The site on this glyoxalase-like domain-containing protein poses a mixed chemical problem. Its strands expose valine and leucine side chains, while the adjoining loops present carboxylates and backbone groups. A partner has to cover nonpolar surface without leaving polar groups buried and unpaired.

Target sequence: MHVHIDAVDPEKMIRFWGGIPGGGGYSVGEATSPAVLPVVTVLVGTIAEQVQTLIAKGASLVEPHDGLHALMADPEGNRFVVVLDPDHEA

Starting binder: SKRIRMAMYESLKEKYEALKKVSKNEEALREIERLLLELYDKIEYTELSSEEFKEIISRIFYYIYEAPQ

Structure prediction before any mutation:
Amino acid sequence: MHVHIDAVDPEKMIRFWGGIPGGGGYSVGEATSPAVLPVVTVLVGTIAEQVQTLIAKGASLVEPHDGLHALMADPEGNRFVVVLDPDHEA
Amino acid sequence: SKRIRMAMYESLKEKYEALKKVSKNEEALREIERLLLELYDKIEYTELSSEEFKEIISRIFYYIYEAPQ
């Protein structure tokens, strides 16, 4: 599935989205968006570790996470979710 | 793994049950229920690819977190 990310500053958002492990399949810019929320998966490690990495890249945590998923916002406030990859192996 | 998929299903079902108590958006609640039934059935009775899993949960998350309540 290909998910489009709206951006006021496309270059900043390409830099944010373009380097996220487990975050492939996005494009930045204007698009007709289906009723989906982008999902970033964690293949190795913990959701808490990925949340810290994403905060360092400019994301924010929208609400406390419970270890199964985290609701976050990108630098322009678009929401996304961090989950364990179904193929996750600790 | 099936364990991780089922744990996510159970977590989303709990969020759906909580949302049912407060939401006025019956269409969104119907969509969440339909998607949860599809997810459960695919976890239990089919080979669910990682891509299919991510697609289904991304739609459920939309109705939980982005759709108007």

The binder is a 69-residue miniprotein that meets the target mainly through its first and third helices. All structures and binding outcomes here are computed predictions, and none has been measured. Each variant is made from the best design so far and compared with it.

## Variant 1: R5M and I57L

In helix 1, binder R5 touches target P86 and forms a salt bridge with D87. In helix 3, binder I57 rests on target V39 and V83. With R5M and I57L, the predicted interaction is reinforced, and both mutations are carried forward.

Binder M5 retains only target P86, and L57 only V83. Binder S50 moves its hydrogen bond from target D87 to D85, and binder K54 gains bonds to the target backbone at G22 and G24. These may offset the lost contacts, but neither mutation can be credited alone.

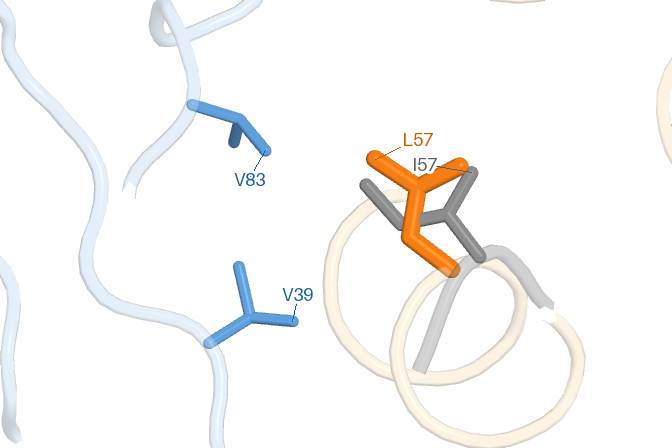
I57L beside target V39 and V83, with the old side chain gray, the new one orange and target residues blue. Dashes in these pictures mark polar contacts in a single prediction; some don't hold up in repeat predictions, and the text doesn't count them.

## Variant 2: E51D and F61Q

In helix 3, binder E51 has no steady partner, while F61 lies against target L37, H69, V81 and V83. When introduced into this binder, E51D and F61Q severely impair predicted binding.

No reliable bound arrangement emerges. The likelier cause is glutamine, whose polar amide is a poor substitute for a ring on a largely nonpolar patch.

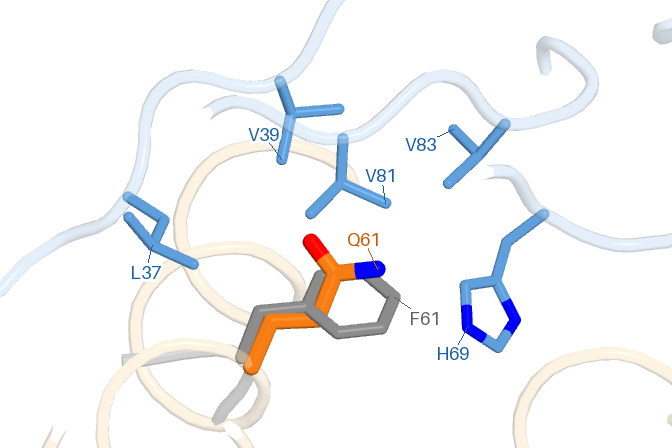
F61Q overlaid on the earlier complex, with target L37, V39, H69, V81 and V83.

## Variant 3: M8F and E55L

Binder M8, in helix 1, contacts target L68 and V83, and binder E55, in helix 3, contacts target M1. With M8F and E55L in place, the binder is expected to bind much worse.

F8 keeps both partners and adds target L84, but L55 only grazes target M1, and binder K54 loses its bonds to the target backbone. A rigid ring may fit less well than flexible methionine, though the contacts do not settle the cause.

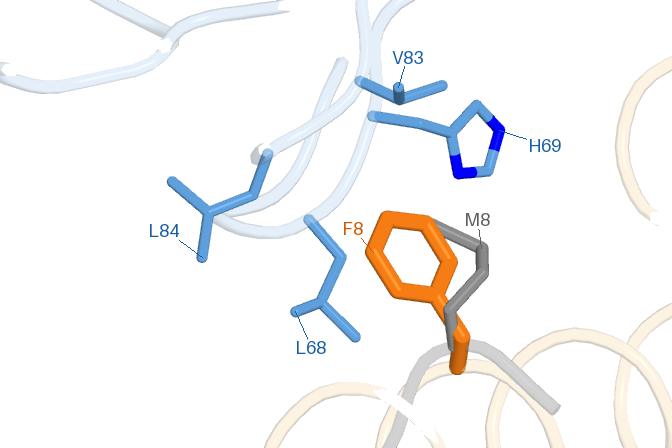
M8F among target L68, H69, V83 and L84.

## Variant 4: S1M and Y62V

Binder S1, at the chain's start, shares a backbone hydrogen bond with target P86. Binder Y62, in helix 3, covers target A35 and V36. Checked in silico, S1M with Y62V looks like a major downgrade.

The binder can no longer be placed with confidence. Methionine can make the same backbone bond as serine, so suspicion falls on valine, which offers the target loop less surface and suits helices poorly.

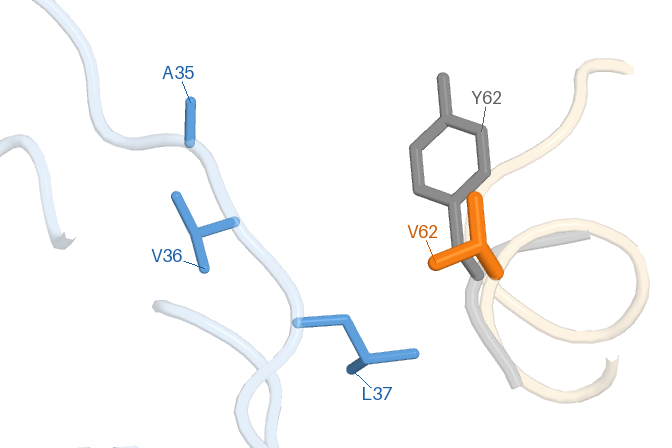
Y62V beside target A35, V36 and L37.

## Variant 5: F61L and Y65V

Binder F61 spans target L37, H69, V81 and V83. One turn along, binder Y65 touches target L37, H69 and L71 and hydrogen-bonds to H69. Owing to F61L and Y65V, the modelled interaction is badly undermined.

L61 reaches only target L37 and V81, while V65 keeps L37 and L71, so both lose H69. The new side chains are nonpolar, which suggests that reach and shape matter as well as hydrophobicity.

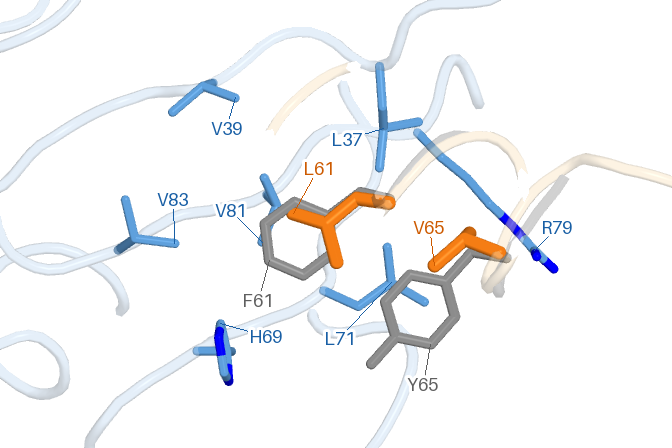
F61L and Y65V with target L37, H69, L71, V81 and V83.

## Variant 6: S58I and F61K

Binder S58, in helix 3, makes a backbone hydrogen bond with target L37, beside the strand patch covered by binder F61. Introducing S58I and F61K greatly impairs predicted binding.

The modelling yields no dependable complex. Lysine would bring a charge onto nonpolar surface, and branched isoleucine may crowd the spot where the two backbones meet.

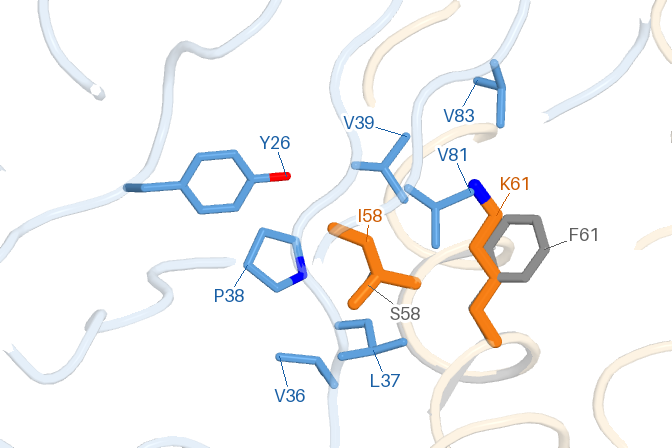
S58I and F61K overlaid on the earlier complex, near target V36, L37, V39, V81 and V83.

## Variant 7: E55L and F61K

Binder E55 leans on target M1, and binder F61 on target L37, H69, V81 and V83. With E55L and F61K in place, the binder plausibly binds far worse, according to the prediction.

Its position on the target is unresolved. The cost of stripping water from lysine is a likely reason, although E55L also appears in variant 3 and may contribute.

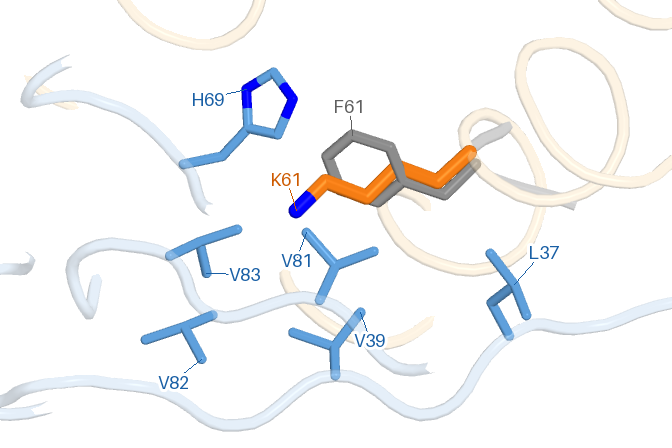
F61K superposed on the earlier complex, with target L37, V39, H69, V81 and V83.

## Variant 8: F53W and K54A

In helix 3, binder F53 sits against target P86. Binder K54 touches target V39 and T41 and bonds to the backbone of G22 and G24. Evaluated computationally, F53W with K54A looks like an upgrade, and both mutations are carried forward.

W53 still covers target P86 and adds a hydrogen bond to the backbone of L84, while A54 keeps only target V39. Elsewhere, binder I4 gains target L84, and binder E51 bonds to the backbone of target M1. Tryptophan's ring NH, a donor that phenylalanine lacks, may explain the gain, but removing the lysine could also help.

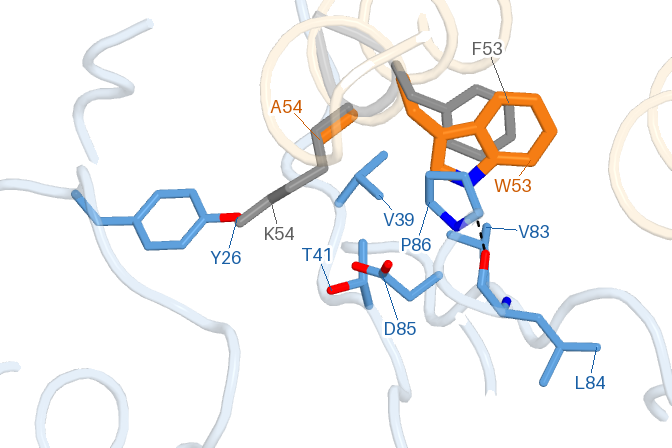
F53W and K54A with target V39, T41, L84 and P86.

## Variant 9: F61R and Y62Q

In the best design so far, binder F61 touches target V39 as well as L37, H69, V81 and V83. Binder Y62 still covers target A35 and V36. Due to F61R and Y62Q, the predicted interaction is severely undermined.

No trustworthy binding geometry remains. Trading adjacent rings for charged and polar groups probably leaves both nonpolar surfaces without a suitable partner.

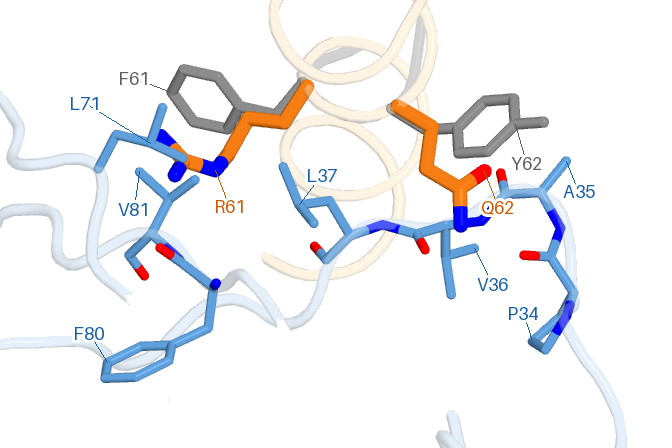
F61R and Y62Q overlaid on the earlier complex, near target A35, V36, L37, L71 and V81.

## Variant 10: L57K and S58T

Binder L57 contacts target V83, while binder S58 touches target M1 and bonds to L37 through the backbone. When introduced together, L57K and S58T sharply impair computed binding.

The complex is too uncertain for contacts to be assigned. Lysine is presumably ill suited to the target's valine, and threonine's extra methyl group may obstruct the close approach of the backbones.

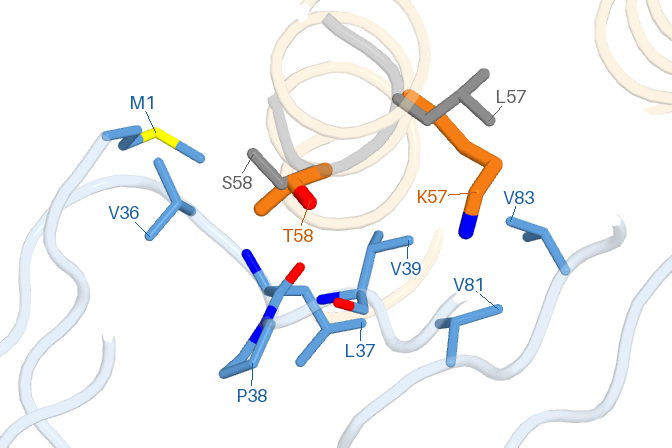
L57K and S58T superposed on the earlier complex, with target M1, L37, V39 and V83.

## Variant 11: W53T and E55F

Binder W53 covers target P86 and bonds to the L84 backbone, and binder E55 touches target M1. With W53T and E55F in place, much weaker binding is predicted.

T53 and F55 still touch target P86 and M1, respectively, but the L84 bond disappears. Binder E51 also loses its bond to target M1, and binder F61 its contact with target V39. Threonine is probably too short to replace tryptophan, though F55 may share responsibility.

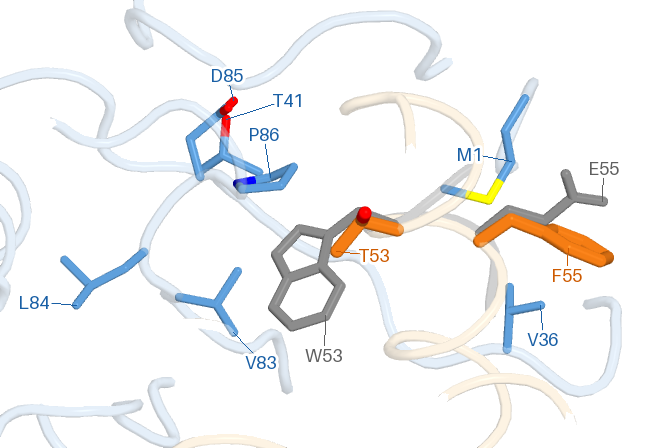
W53T and E55F with target M1, L84, D85 and P86.

## Variant 12: S58M and F61S

Binder S58 lies against target M1 and bonds to L37, next to the strand patch under binder F61. Checked in silico, S58M with F61S looks like a large downgrade.

The binder shifts on the target, and neither new residue finds a lasting contact. Binder K15 leaves target H69, and binder E51 and Y65 lose hydrogen bonds to target M1 and E63. Removing the ring while adding bulk at position 58 probably spoils the fit of helix 3.

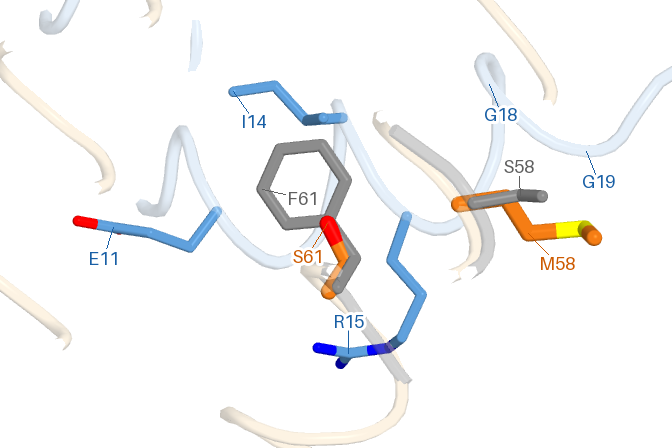
S58M and F61S, with the earlier binder superposed on the variant, near target E11, I14, R15, G18 and G19.

## Variant 13: I4F and S50M

Binder I4, in helix 1, touches target L84 and H88. Binder S50, in helix 3, hydrogen-bonds to target D85. Owing to I4F and S50M, the modelled interaction is undermined.

F4 adds target D85 and P86, and M50 rests on target T41, D85 and P86. The serine's hydrogen bond is gone, as is that of binder E51. Covering a carboxylate while removing its polar partner may cost more than the added packing returns.

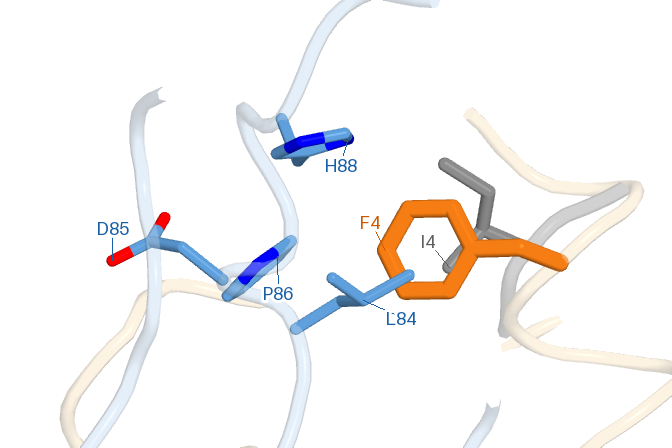
I4F beside target L84, D85, P86 and H88.

## Variant 14: S1T and E51G

Binder S1 bonds to the backbone of target P86, and binder E51 to that of target M1. When introduced into this binder, S1T and E51G impair predicted binding.

T1 preserves its backbone bond, whereas G51 scarcely reaches target M1. Glycine is the likelier cause, since it gives up a hydrogen bond and tends to loosen helices.

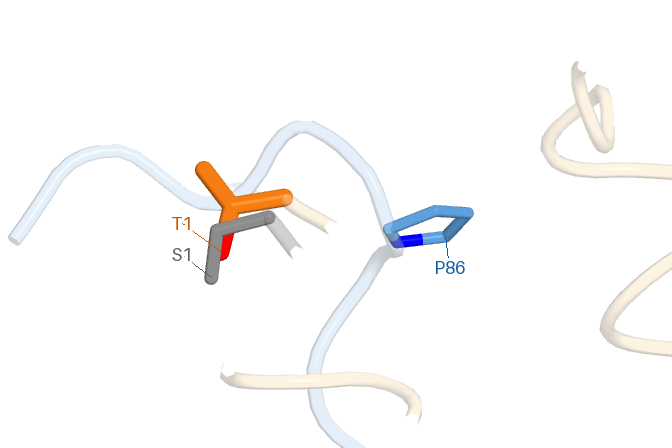
S1T beside target P86.

## Variant 15: E55Y and F61V

Binder E55 touches target M1, and binder F61 spans target L37, V39, H69, V81 and V83. With E55Y and F61V in place, the binder is expected to bind far less well.

No convincing placement is found. Valine is probably too small to bridge the patch, in keeping with the shortened reach of leucine in variant 5. The tyrosine's effect cannot be separated.

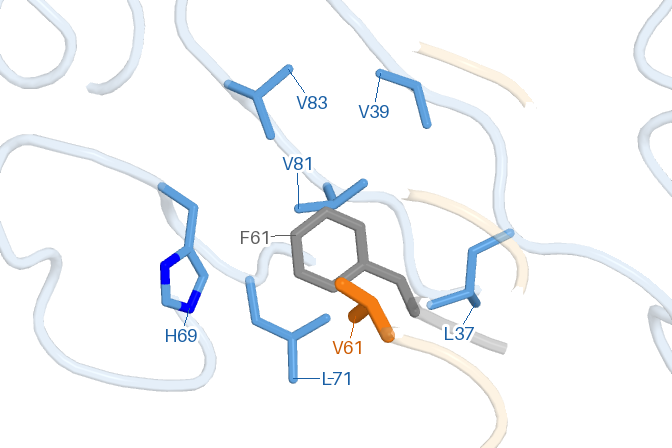
F61V overlaid on the earlier complex, with target L37, V39, H69, V81 and V83.

## Variant 16: E55D and F61W

Binder E55 again starts against target M1, and binder F61 on the patch around target V81. Evaluated computationally, E55D with F61W looks like a downgrade.

D55 still touches target M1. W61 keeps target L37, H69 and V81 but loses V39 and V83, and binder K15 parts from target H69. The predicted loss is milder than in the other variants at position 61, suggesting that a larger aromatic ring is a partial substitute.

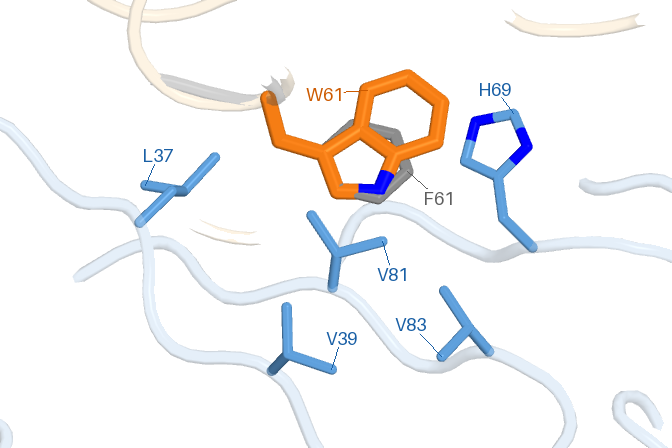
F61W among target L37, V39, H69, V81 and V83.

## The resulting design

The best design overall is variant 8, which carries R5M, F53W, K54A and I57L. It is predicted to bind better than the starting design, and its interface is modelled with confidence.

Final sequence: SKRIMMAMYESLKEKYEALKKVSKNEEALREIERLLLELYDKIEYTELSSEEWAEILSRIFYYIYEAPQ

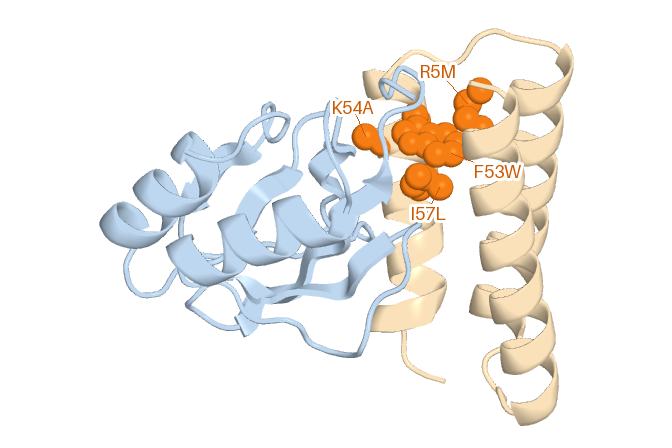
The whole final complex, with the target pale blue, the binder pale orange and side chains that differ from the start as orange spheres.

## What this target wants

Because mutations come in pairs, preferences at single positions are inferences. The predictions most consistently favor phenylalanine at binder position 61, spanning target L37, V39, H69, V81 and V83. Around it, they favor tyrosines at 62 and 65, leucine at 57 and methionine at 8 against target V83, and a small serine at 58, where the backbones meet.

Toward the target's loops, they favor hydrogen-bonding partners: binder W53 for the target L84 backbone, S50 for target D85, and E51 for the target M1 backbone. Binder positions 5 and 54 appear not to need a positive charge, and accept methionine and alanine. The predictions argue against charged, polar or smaller side chains at 61, lysine at 57, extra bulk at 58, shrinking the rings at 53, 62 and 65, and trading the hydrogen bond at 50 for nonpolar bulk.